Student: The target is Uncharacterized protein YgaC from Escherichia coli O6:H1: MYLRPDEVARVLEKVGFTVDVVTQKAYGYRRGENYVYVNREARMGRTALVIHPTLKERSSTLAEPASDIKTCDHYQQFPLYLAGERHEHYGIPHGFSSRVALERYLNGLFGEAS

The starting antibody Fv, numbered sequentially along its heavy (H:) and light (L:) chains, is: VH: QVQLQESGPGLVKPSETLSLTCTVSGFPFTGYSYHWVRQAPGKGLEWLGVIYADGNTLYNTPFTSRLTISVDTSKNQFSLKLSSVTAADTAVYYCARGKGATADHWGQGTLVTVSS VL: EIVLTQSPDFQSVTPKEKVTITCRASQSVLSILHWYQQKPDQSPKLLIKHAKTLESGIPSRFSGSGSGTDFTLTINSLEAEDAATYYCQQIYDDDLTFGQGTKLEIK

All structures and binding effects here are computed, not measured.

Tell me plainly whether replacing L:serine 31 with tyrosine helps or harms binding.

Tutor: It harms predicted binding, so the starting design remains the reference. In CDR-L1, L:Ser31 hydrogen-bonds to target Glu13 through both backbone and side chain. Tyrosine merely rests against that helix residue, probably a poor exchange.

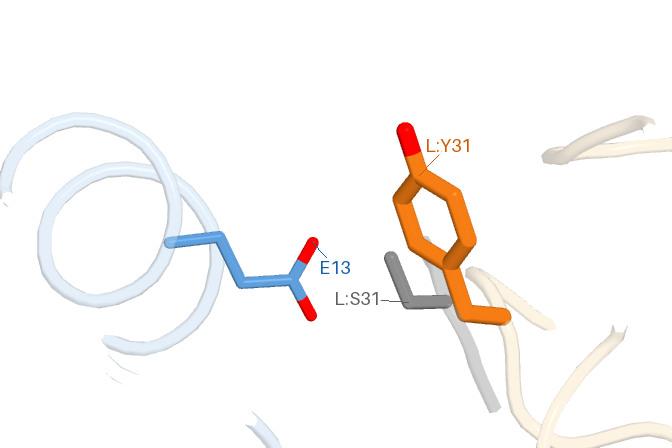
L:Serine 31 to tyrosine beside target Glu13, with the old side chain gray, the new one orange and the target's residues blue. These views use one predicted model apiece and draw its polar contacts as dashes; the discussion ignores those that don't recur across predictions.

Student: Summarise the binding consequence of H:lysine 99 to isoleucine.

Tutor: Essentially unaltered in the prediction, so the reference stands. In CDR-H3, H:Lys99 forms a salt bridge with target Asp20 and lies against Val21. Isoleucine only grazes target Val21 and Val22, suggesting the bridge contributes little.

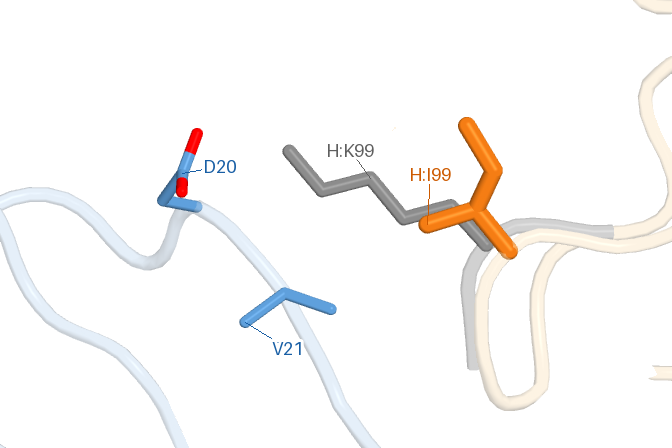
H:Lysine 99 to isoleucine, with target Asp20 and Val21.

Student: I only have budget for designs that improve binding. Does L:tyrosine 92 to glutamine qualify?

Tutor: It doesn't; predicted binding drops sharply. In CDR-L3, L:Tyr92 leans on target Asp6 and makes backbone hydrogen bonds to Tyr27 and Arg40. With glutamine, no reliable binding arrangement emerges, so the ring may help seat this loop.

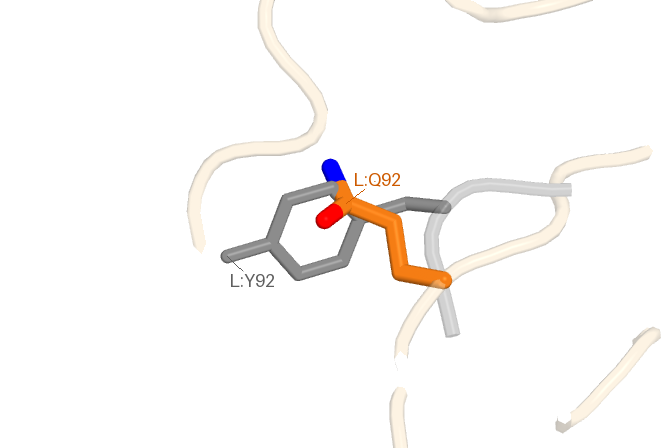
L:Tyrosine 92 to glutamine, with the old binder laid onto the new pose and no target residue near enough to draw.

Student: Does L:tyrosine 92 to phenylalanine push affinity up or down?

Tutor: Up, as modelled, and this becomes the reference. L:Phe92 keeps the same contacts with target Asp6, Tyr27 and Arg40. The hydroxyl appears dispensable, though the contacts don't explain why removing it helps.

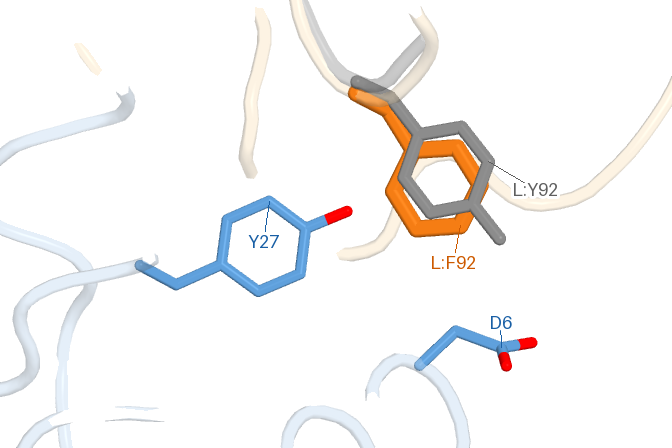
L:Tyrosine 92 to phenylalanine, with target Asp6 and Tyr27.

Student: Does L:isoleucine 32 to phenylalanine help or harm?

Tutor: Neither, really, in the prediction, so it is set aside. L:Ile32 in CDR-L1 covers a hydrophobic patch of target Val19, Val22 and Tyr27, and the ring also reaches Tyr29. Losses elsewhere, including L:Ser31's backbone bond to target Glu13, may offset the gains.

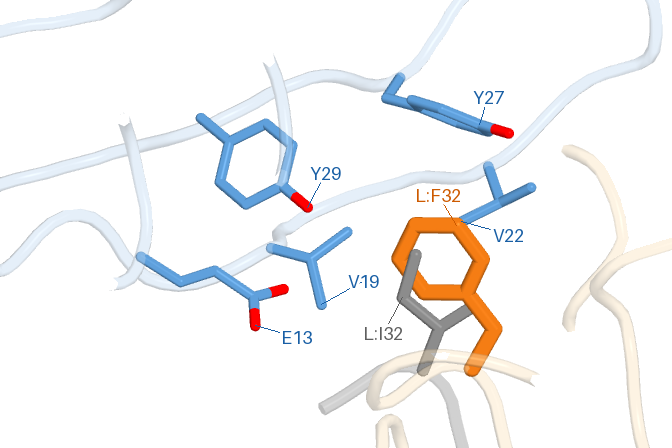
L:Isoleucine 32 to phenylalanine, with target Val19, Val22, Tyr27 and Tyr29.

Student: What is the consequence of H:tyrosine 52 to phenylalanine?

Tutor: Reduced predicted binding, so tyrosine stays. In CDR-H2, H:Tyr52 sits against target Thr23 and Gln24, whereas phenylalanine keeps only Gln24. Here the hydroxyl may extend the ring's reach or help position it.

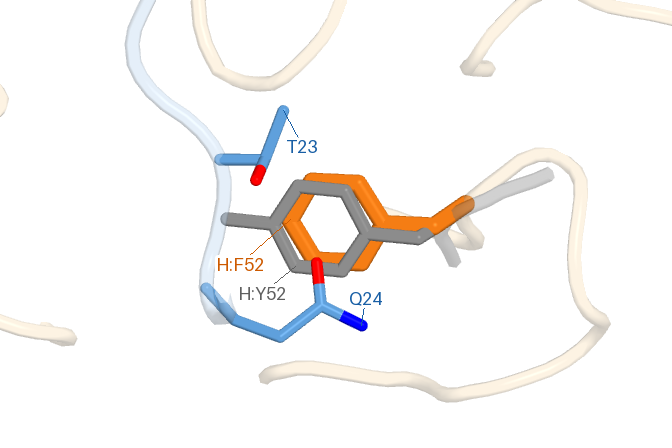
H:Tyrosine 52 to phenylalanine, with target Thr23 and Gln24.

Student: Does L:isoleucine 32 to tyrosine earn a place in my budget?

Tutor: No; computed binding falls steeply, and the binder can no longer be placed with confidence. Since phenylalanine is tolerated, the likely trouble is crowding or burying a polar hydroxyl among target Val19, Val22 and Tyr27.

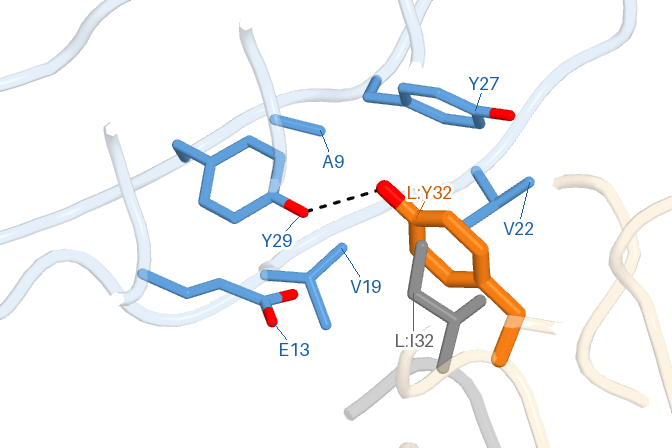
L:Isoleucine 32 to tyrosine, with target Glu13, Val19, Val22, Tyr27 and Tyr29.

Student: I'd welcome your opinion on which way L:aspartate 94 to asparagine moves affinity.

Tutor: Far down, by prediction, so the reference holds. L:Asp94 in CDR-L3 forms a salt bridge with target Arg40. Asparagine is similar in shape but neutral, and yields no dependable complex, suggesting the charge matters in this reference.

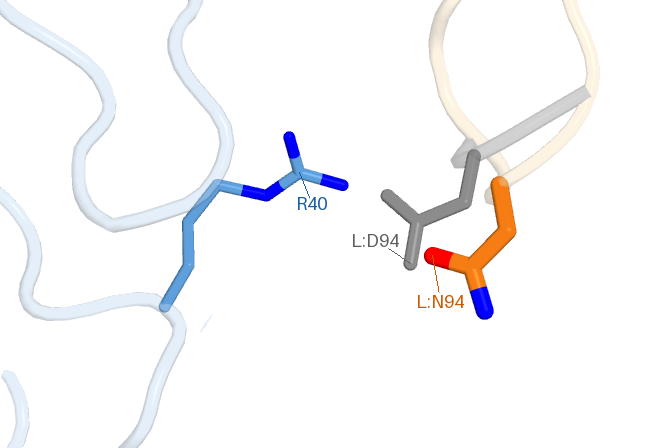
L:Aspartate 94 to asparagine, with target Arg40.

Student: Plainly, does L:isoleucine 91 to phenylalanine help or harm?

Tutor: It harms modelled binding greatly and is dropped. L:Ile91 in CDR-L3 nestles against target Val22. With phenylalanine the binder's placement becomes uncertain, perhaps because the rigid ring is too bulky there.

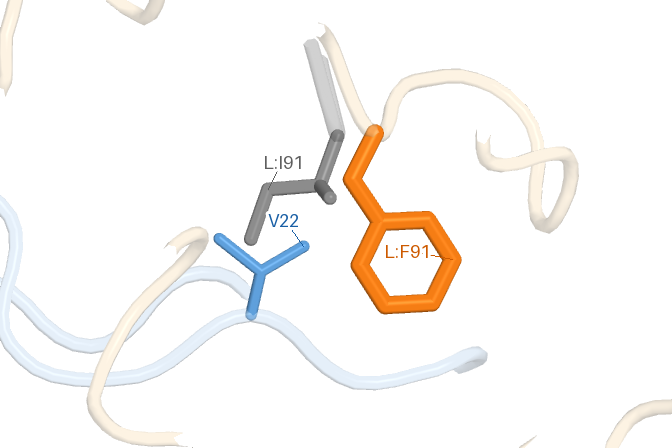
L:Isoleucine 91 to phenylalanine, with target Val22.

Student: Summarise a combined design: H:asparagine 56 to aspartate, H:alanine 101 to serine and L:isoleucine 32 to phenylalanine.

Tutor: Enhanced predicted binding, and all three enter the reference. In CDR-H2, H:Asn56 only brushes target Gln24 and Lys25, while aspartate forms a salt bridge with Lys25 and a hydrogen bond to His74. In CDR-H3, H:Ser101 keeps alanine's backbone pairing with target Val22 and trades packing for another hydrogen bond to that backbone. L:Phe32 covers the same patch as isoleucine. No single replacement can take the credit.

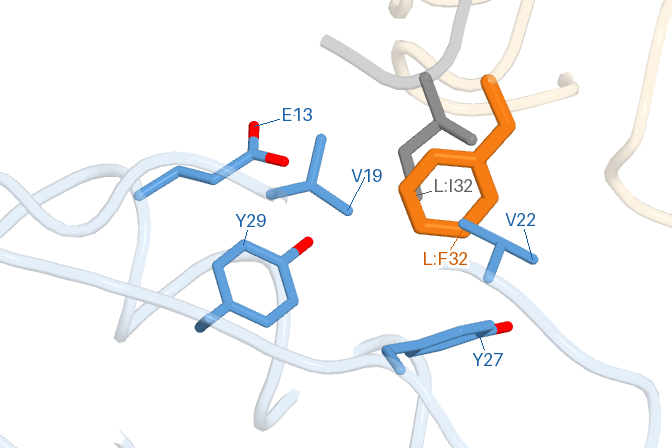
L:Isoleucine 32 to phenylalanine in the combined design, with target Val19, Val22, Tyr27 and Tyr29.

Student: Does reverting H:aspartate 56 to asparagine qualify for my budget?

Tutor: It doesn't; expected binding is flat, and aspartate stays. Its bonds to target Lys25 and His74 go, but H:Asp54 picks up the Lys25 salt bridge and eases away from the like charge of target Asp73. The neighbor seems able to compensate.

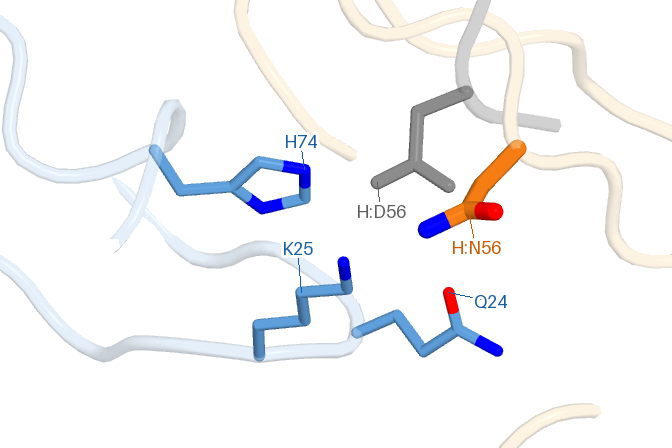
H:Aspartate 56 to asparagine, with target Gln24, Lys25 and His74.

Student: Is affinity up or down with L:phenylalanine 92 to valine?

Tutor: Down, as computed, so phenylalanine remains. The backbone bond to target Arg40 survives, but other contacts shift, and H:Lys99 loses target Asp20 and Val21. The smaller, branched side chain may seat the binder differently.

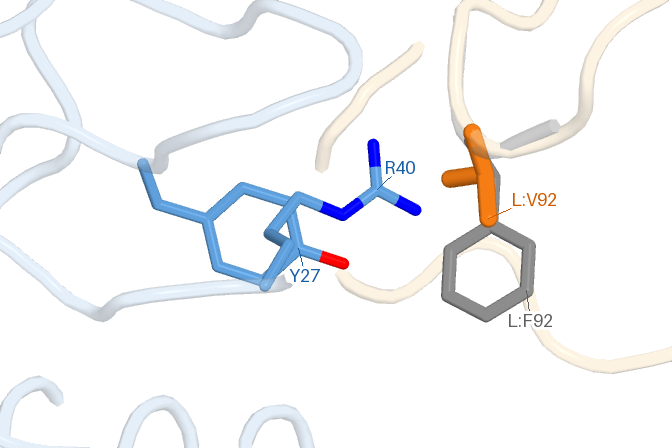
L:Phenylalanine 92 to valine, with target Tyr27 and Arg40.

Student: On this reference, does H:lysine 99 to isoleucine help or harm?

Tutor: Neither, according to the prediction, so it isn't kept. The salt bridge to target Asp20 again gives way to faint contact with Val21 and Val22. Positive charge looks optional here.

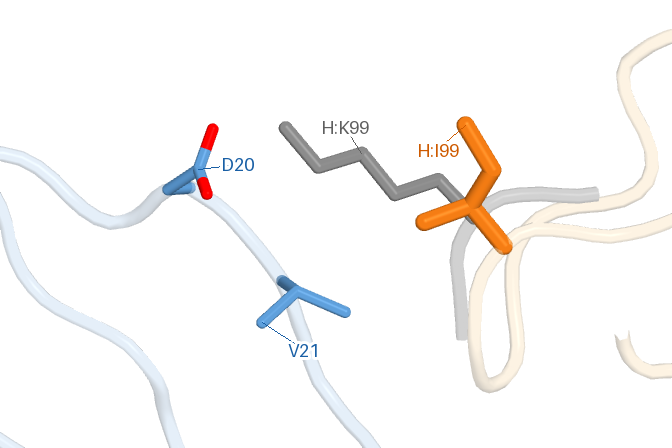
H:Lysine 99 to isoleucine, beside target Asp20 and Val21.

Student: Sum up the effect of H:lysine 99 to tyrosine.

Tutor: Stronger predicted binding, making this the reference. H:Tyr99 swaps the salt bridge for a hydrogen bond to target Asp20 and lies against both Asp20 and Val21. It plausibly offers a polar tip and broad surface that isoleucine lacks. H:Gly31 also gains a backbone bond to target Gln76.

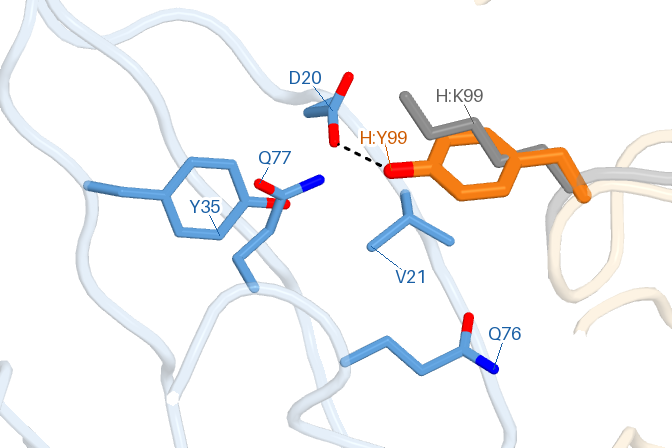
H:Lysine 99 to tyrosine, with target Asp20, Val21, Tyr35, Gln76 and Gln77.

Student: Would L:aspartate 94 to alanine qualify for funding?

Tutor: It qualifies; predicted binding rises, and this is the new reference. By now L:Asp94 has no bridge to target Arg40 and only skims Gln24, while alanine makes no lasting contact. Shedding an unpaired charge may help, though the contacts don't settle it. The asparagine design removes an intact bridge, which may explain the contrast.

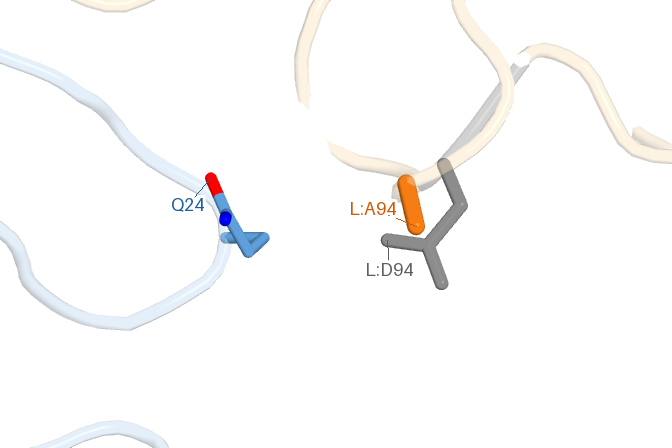
L:Aspartate 94 to alanine, with target Gln24.

Student: In your opinion, which way does H:tyrosine 52 to histidine push affinity?

Tutor: Neither direction, it seems from the prediction, so tyrosine stays. H:Tyr52 now touches target Thr23 and His74. Histidine keeps only His74, but a smaller polar ring apparently suffices.

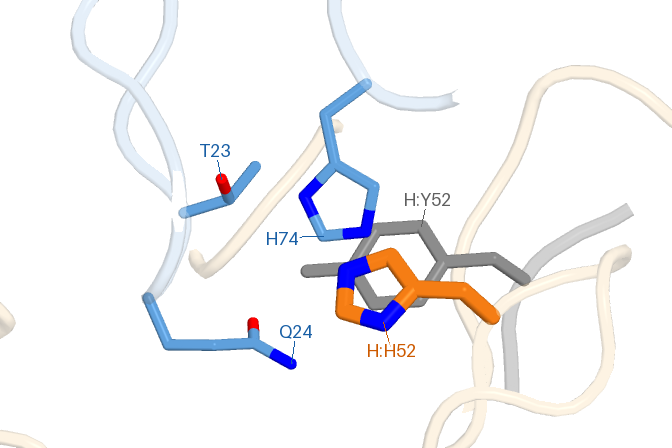
H:Tyrosine 52 to histidine, with target Thr23, Gln24 and His74.

Student: Tell me whether H:tyrosine 52 to leucine helps or harms.

Tutor: It harms predicted binding severely and is discarded. Leucine loses the packing against target Thr23 and His74, only glancing off Gln24 and His74. Hydrogen bonds gained by H:Asp54 and H:Asp56 seemingly cannot make up for a flat, polar ring.

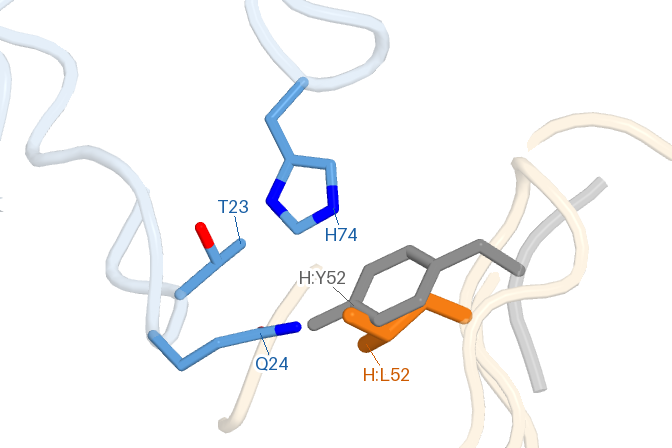
H:Tyrosine 52 to leucine, with target Thr23, Gln24 and His74.

Student: Summarise the consequence of L:phenylalanine 92 to aspartate.

Tutor: Reduced binding, as modelled, so the reference is unchanged. Aspartate keeps the backbone bond to target Arg40, adding a salt bridge to it and a hydrogen bond to Tyr27. However, L:Phe92's packing against target Asp6 disappears, as does L:Leu30's. The polar gains probably don't repay the lost packing and the cost of stripping water from a charge.

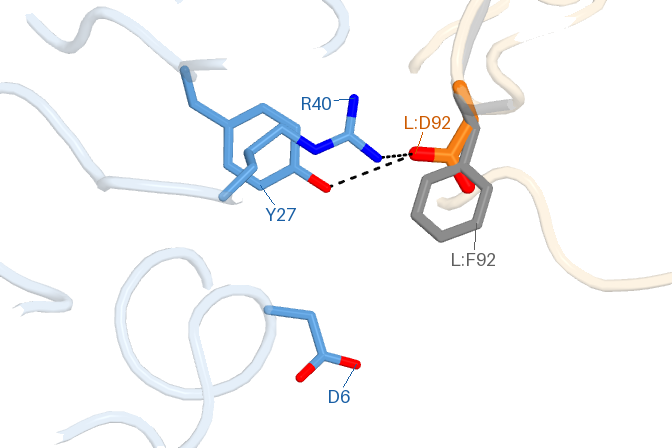
L:Phenylalanine 92 to aspartate, with target Asp6, Tyr27 and Arg40.

Student: Which design comes out best overall?

Tutor: The one carrying H:Asp56, H:Tyr99, H:Ser101, L:Phe32, L:Phe92 and L:Ala94. It has a confidently modelled interface and is predicted to bind far better than the start. Its sequence is: VH: QVQLQESGPGLVKPSETLSLTCTVSGFPFTGYSYHWVRQAPGKGLEWLGVIYADGDTLYNTPFTSRLTISVDTSKNQFSLKLSSVTAADTAVYYCARGYGSTADHWGQGTLVTVSS VL: EIVLTQSPDFQSVTPKEKVTITCRASQSVLSFLHWYQQKPDQSPKLLIKHAKTLESGIPSRFSGSGSGTDFTLTINSLEAEDAATYYCQQIFDADLTFGQGTKLEIK

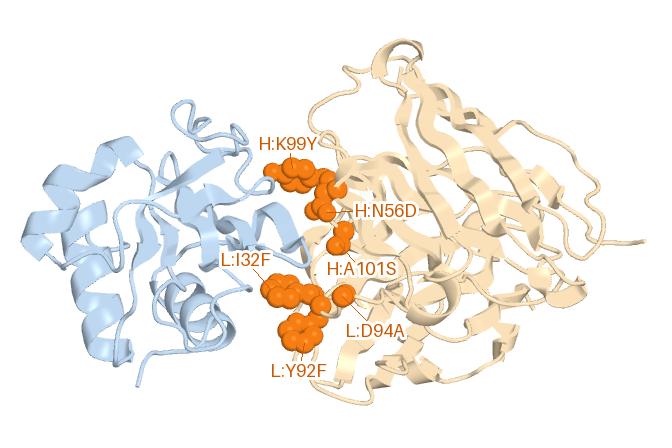
The whole final complex, target pale blue and binder pale orange, with side chains that differ from the start as orange spheres.

Student: So what does this target want from a binder?

Tutor: The predictions favor well-fitted hydrophobic cover for the target's strand residues Val19, Val22 and Tyr27: phenylalanine or isoleucine at L:32 and isoleucine at L:91, with H:101 pairing backbone to backbone with Val22. Around that core they favor rings: phenylalanine at L:92 against target Asp6, tyrosine at H:99 against Asp20 and Val21, and tyrosine or histidine at H:52 against His74. An aspartate at H:54 or H:56 can partner target Lys25.

They disfavor tyrosine at L:31 or L:32, phenylalanine at L:91, phenylalanine or leucine at H:52, and glutamine, valine or aspartate at L:92. At L:94, they favor keeping aspartate while it bridges to target Arg40, and alanine once that bridge is gone.